# Editing a minibinder against an OmpR/PhoB-type domain

The target was a protein containing an OmpR/PhoB-type domain, a fold known for binding DNA in bacterial regulators. Its site combined an extended strand near the N-terminus with a neighbouring surface of helices and loops, where hydrophobic side chains lay among basic ones.

Target sequence: MPVRYLRVHSKHTVIPDDASRPAAKRQPIPDPPAKGVHVDGEQRIAWVAGRRLTLTFLEFELLAYLVAHPRRVHTRAQLMAAVWGQPPVGDIRTVDVHVARLRRKLGPDHRATIATVRQVGYTFDPRLAKS

Starting minibinder, 82 residues: SQEYEDAGVILRIRLDGDILYVEIEADGKIYPAVINLNEEYFEKTYIDGNVDVEFLKEGNELVIYVVDFKARVDVEFTLEWQ

All structures and changes in binding were computed, and none was measured in the laboratory. Each step made one edit to the incumbent, the best design up to that point.

## Step 1: T78D

Binder T78, in the last strand, paired its backbone with target H9 and packed against that residue. Aspartate was predicted to be harmless, though the complex could not be modelled with confidence. Its contacts therefore remained uncertain, and the starting design stayed the incumbent.

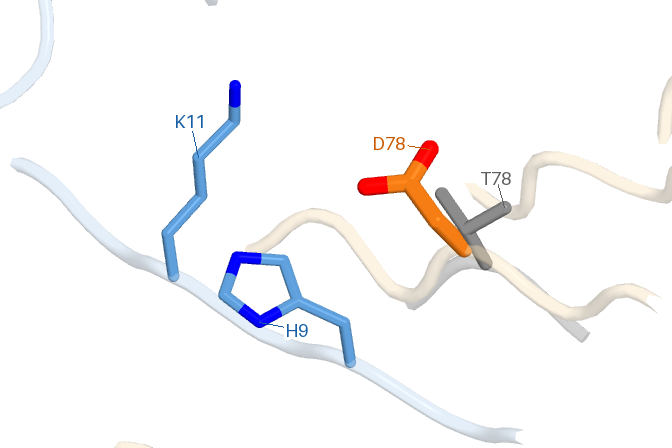
T78D beside target H9 and K11, with the old side chain in gray, the new one in orange and target residues in blue. Only one of the repeated predictions is pictured each time, with dashes for its possible hydrogen bonds; the discussion ignores those that don't recur across predictions.

## Step 2: L11F

Binder L11, in the second strand, only grazed target V8. The phenylalanine variant was predicted to bind about as well and was set aside. Its ring rested against V8, but binder I13 and T78 lost their packing with target L6 and H9, which may have cancelled the gain.

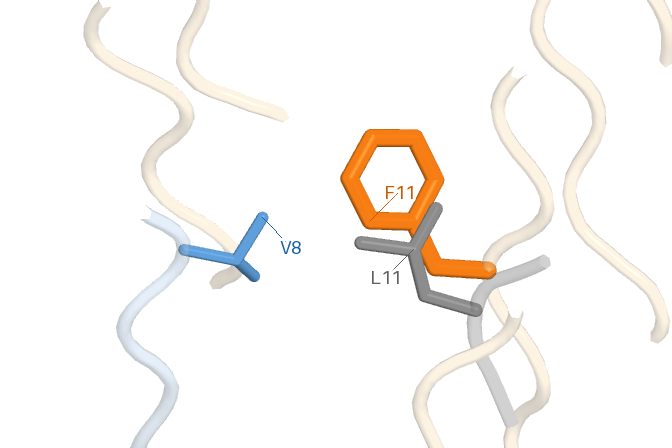
L11F beside target V8.

## Step 3: L56W

From the sixth strand, binder L56 leaned on R101 in a target helix. Tryptophan made neither a better nor a poorer predicted binder, so leucine stayed. The indole met target R104 instead, while binder E58 lost its salt bridge to R104 and binder Y65 its hydrogen bond to R101. The added bulk apparently just traded contacts.

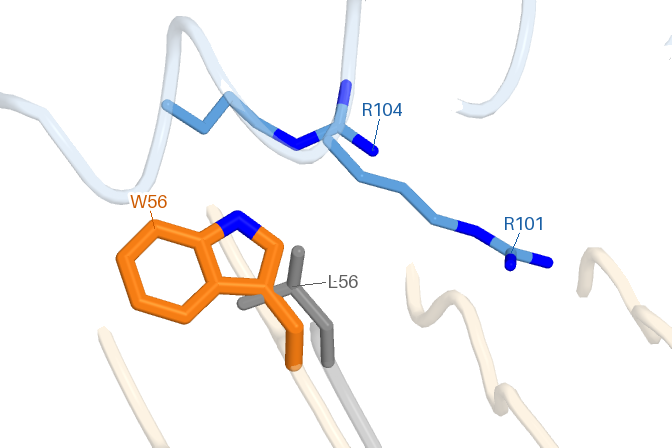
L56W with target R101 and R104.

## Step 4: D6Y

Binder D6, in the first strand, lay against target S10 and H12, hydrogen-bonding to both and to the backbone of target K11. The edit was predicted to be harmful and was rejected. No reliable model of the complex emerged, but a bulky tyrosine plausibly could not reproduce the close polar network of a short carboxylate.

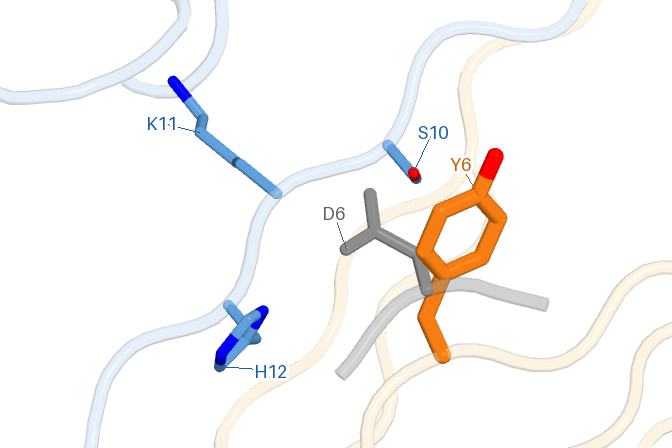
D6Y with target S10, K11 and H12.

## Step 5: D48H

Binder D48, in the fifth strand, was in marginal contact with target R21. Histidine was predicted to be harmless but was not adopted. It found no consistent partner on the target, suggesting that this position contributed little.

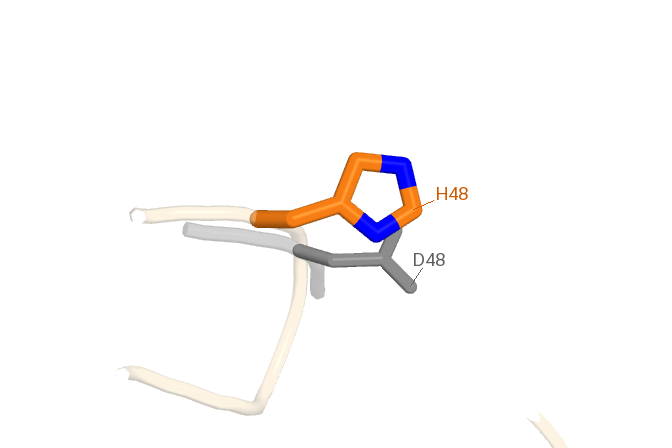
D48H, with no target residue near enough to be drawn.

## Step 6: L79F

In the last strand, binder L79 sat against target L6 and V8. Predicted binding was essentially unchanged with phenylalanine, and the incumbent stood. The ring kept both partners, while other contacts were gained nearby and lost elsewhere. This hydrophobic patch seemed to accept either side chain.

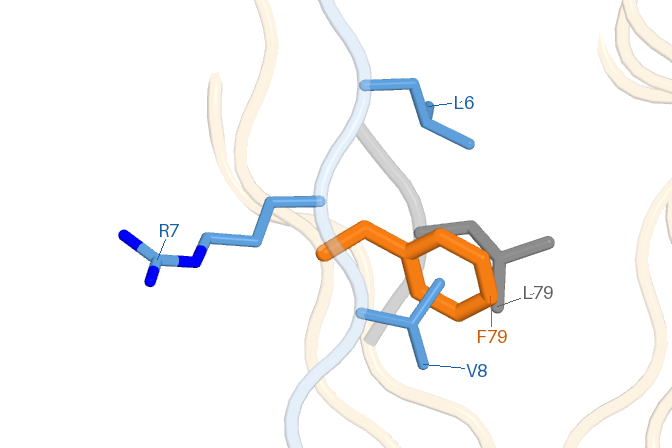
L79F with target L6, R7 and V8.

## Step 7: A7Q

Binder A7 touched target H12 from a loop. The glutamine variant was a comparable predicted binder and was not kept. It still touched H12, but neighbouring binder D6 lost its hydrogen bond to the target K11 backbone. The longer side chain found no additional partner, which may explain the lack of benefit.

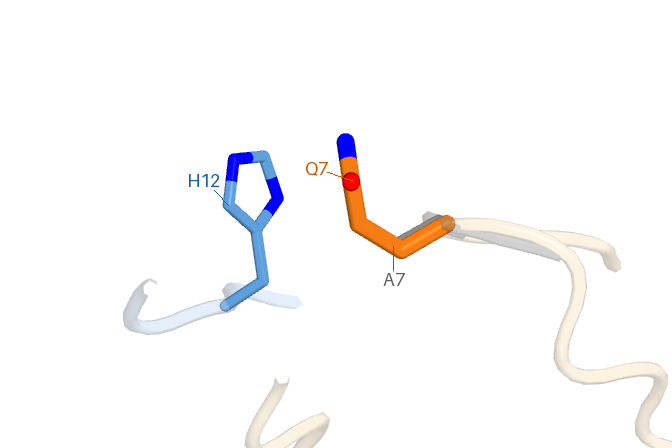
A7Q near target H12, with the old binder superimposed on the new pose.

## Step 8: E58H

Binder E58, in the sixth strand, packed against target R104 and formed a salt bridge with it. The histidine variant was predicted to bind better and became the incumbent. The new residue had no steady target contact, and two other interactions disappeared: the hydrogen bond from binder Y65 to target R101 and the salt bridge from binder E76 to target K11. These contacts did not explain the improvement.

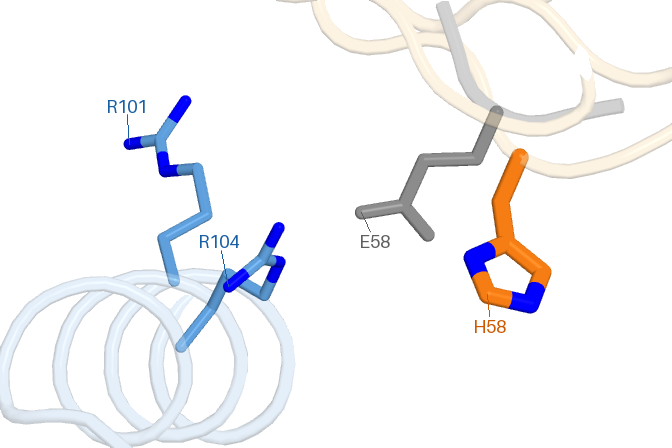
E58H with target R101 and R104.

## Step 9: V67I

In the new incumbent, binder V67 of the seventh strand just brushed target I15. Isoleucine was predicted to be neither helpful nor harmful, and valine remained. The longer side chain reached target L58, a hydrophobic contact perhaps too small to matter.

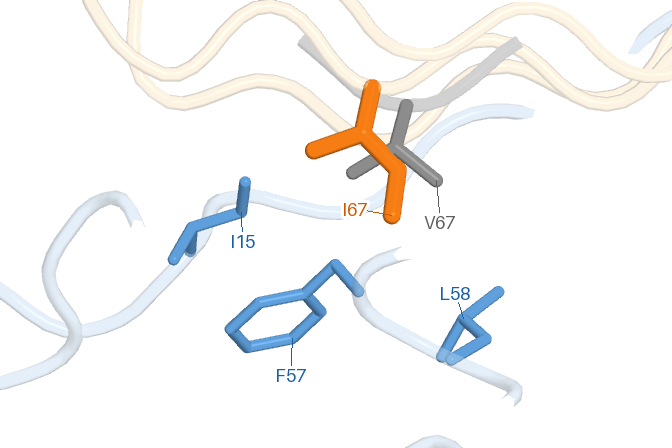
V67I with target I15, F57 and L58.

## Step 10: R72M

Binder R72, in the last strand, hydrogen-bonded to the backbone of target I15, packed against it and target D17, and formed a salt bridge with D17. With methionine the design was predicted to bind much as before, so arginine stayed. The salt bridge vanished, but backbone pairing and packing with I15 survived, suggesting that the charge was dispensable.

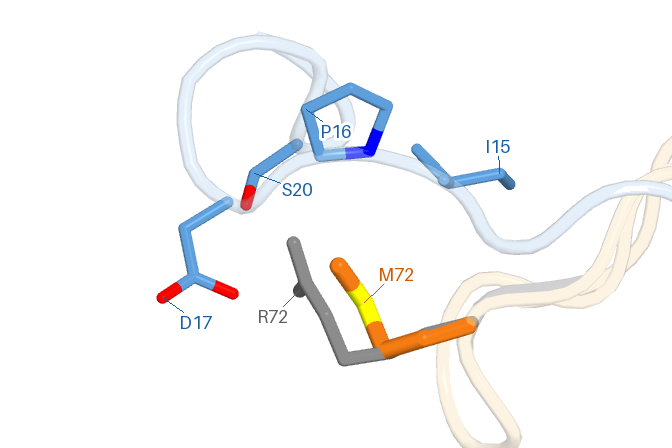
R72M near target I15, P16, D17 and S20, with the old binder superimposed on the new pose.

## Step 11: V51Y

Binder V51, in the sixth strand, hydrogen-bonded through its backbone to target R21. Tyrosine was predicted to be harmless and was not carried forward. It made only glancing contact with R21, so the ring apparently found no useful stacking on the arginine.

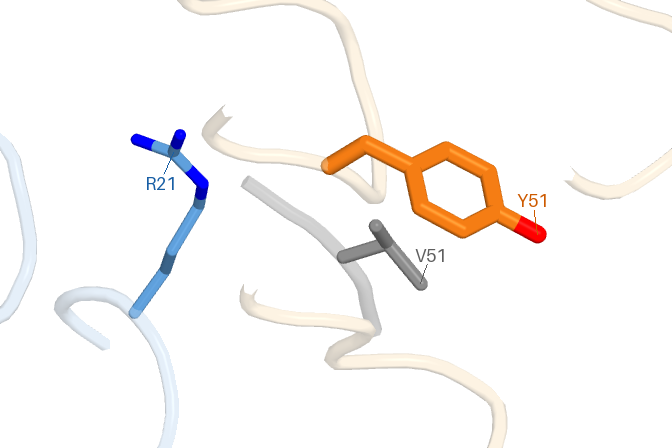
V51Y beside target R21.

## Step 12: E76Q

Binder E76, midway along the last strand, paired its backbone with target K11 and lay against it, though their salt bridge had disappeared at step 8. Glutamine gave a far better predicted binder, which became the incumbent.

Q76 kept both interactions with K11 and also reached target V89. Binder Y65 gained a hydrogen bond to the V89 backbone, while binder I47 and L56 settled against target L55 and T94, respectively. A neutral amide is cheaper to bury than an unpaired carboxylate, which probably let the binder's sheet sit closer to the target's helical surface.

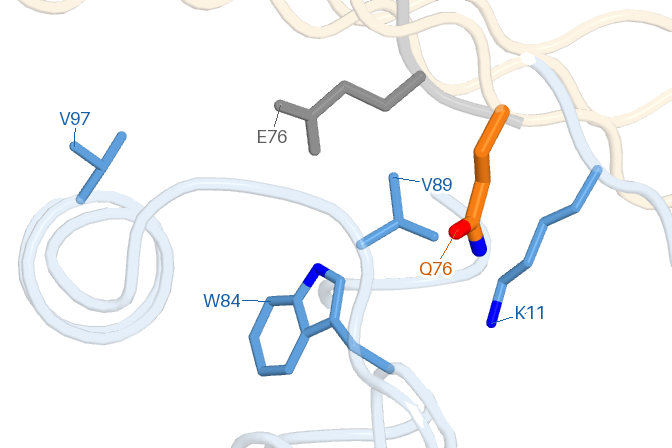
E76Q with target K11, W84, V89 and V97.

## Step 13: D6T

Binder D6 still hydrogen-bonded to target S10, H12 and the K11 backbone. The threonine variant was predicted to bind about equally well, leaving the incumbent in place. Threonine retained only the bond to S10, but still packed against S10 and H12. Set beside the tyrosine result, this suggested that compact size mattered more here than negative charge.

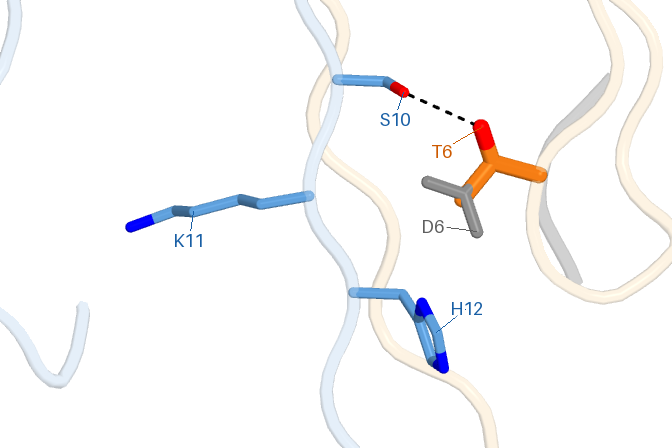
D6T with target S10, K11 and H12.

## Step 14: D74L

By this stage, binder D74 in the last strand contributed only backbone pairing with target T13. Leucine was predicted to be helpful and was carried forward. It preserved the pairing and added packing against target L58. As at position 76, the likely benefit lay in removing an unpartnered charge near hydrophobic target residues, here with a nonpolar contact in its place.

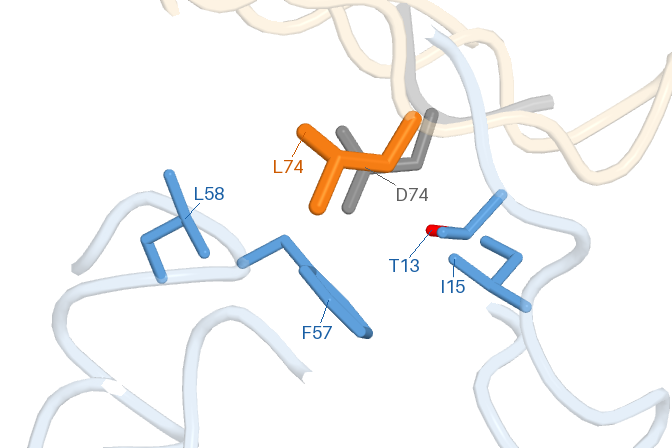
D74L with target T13, I15, F57 and L58.

## Step 15: R72F

Binder R72 continued to pair with the target I15 backbone and to form a salt bridge with target D17. Phenylalanine left predicted binding about level and was not adopted. It kept the pairing and lay against D17 without the salt bridge. Like methionine, it suggested that this position worked mainly through its backbone.

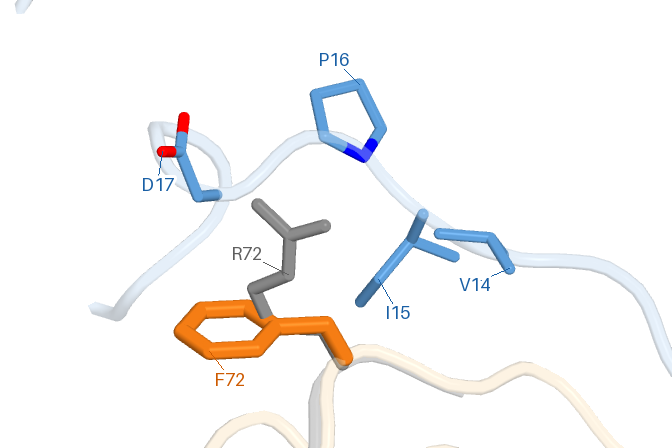
R72F with target V14, I15, P16 and D17.

## Step 16: L56I

Binder L56 now rested against target V97 and R101. The isoleucine variant was predicted to bind better and replaced the incumbent. I56 packed against V97 alone, while binder Y41 regained contact with V97 and binder T45 hydrogen-bonded to R101. Since tryptophan had brought no gain in the starting design, shape seemed more important than bulk: a β-branched residue suits a strand and may have let its neighbours approach the helix.

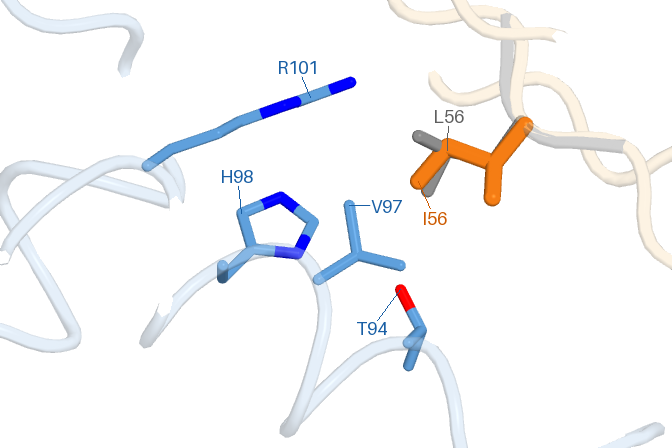
L56I with target T94, V97, H98 and R101.

## The resulting design

The best design carried L56I/E58H/D74L/E76Q. It was predicted to bind far better than the start, and its interface was modelled with confidence.

Final sequence: SQEYEDAGVILRIRLDGDILYVEIEADGKIYPAVINLNEEYFEKTYIDGNVDVEFIKHGNELVIYVVDFKARVLVQFTLEWQ

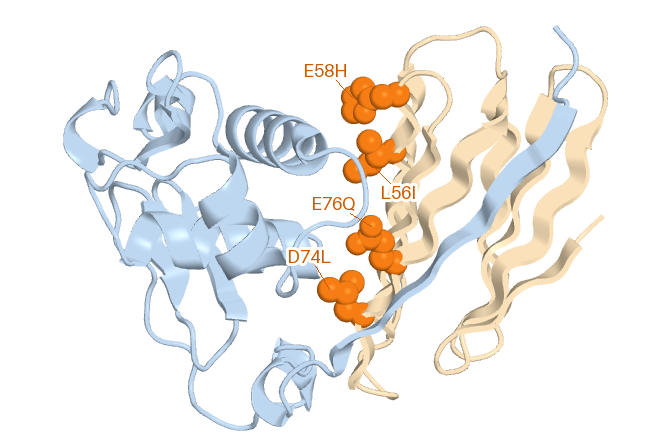
The whole final complex, with the target in pale blue, the binder in pale orange and side chains that differ from the start as orange spheres.

## What this target wants from a binder

The predictions favored an extended strand, binder residues 72 to 82, paired with the target backbone from I15 back to R4. Hydrophobic binder residues Y4, I13, L15, L79 and W81 covered target V3, L6 and V8. Binder position 6 suited a small polar side chain, aspartate or threonine, beside target S10 and H12.

Toward the helices, the predictions favored glutamine at binder position 76, leucine at 74 against target L58, and isoleucine at 56 against target V97. Histidine was preferred to glutamate at binder position 58 for unclear reasons, although it eventually touched target R93. In the final model, aromatic binder Y65 and F69 covered patches around target W84 and F57, while acidic binder D52 paired with target R21, and binder E43 and E54 with target R101. None of those aromatic or acidic positions was tested by an edit.

The features to avoid, by these predictions, were a bulky ring at binder position 6 and acids at 74 and 76. Larger side chains at binder positions 7, 11, 51, 56, 67 and 79 brought no predicted benefit, nor did replacing the arginine at 72.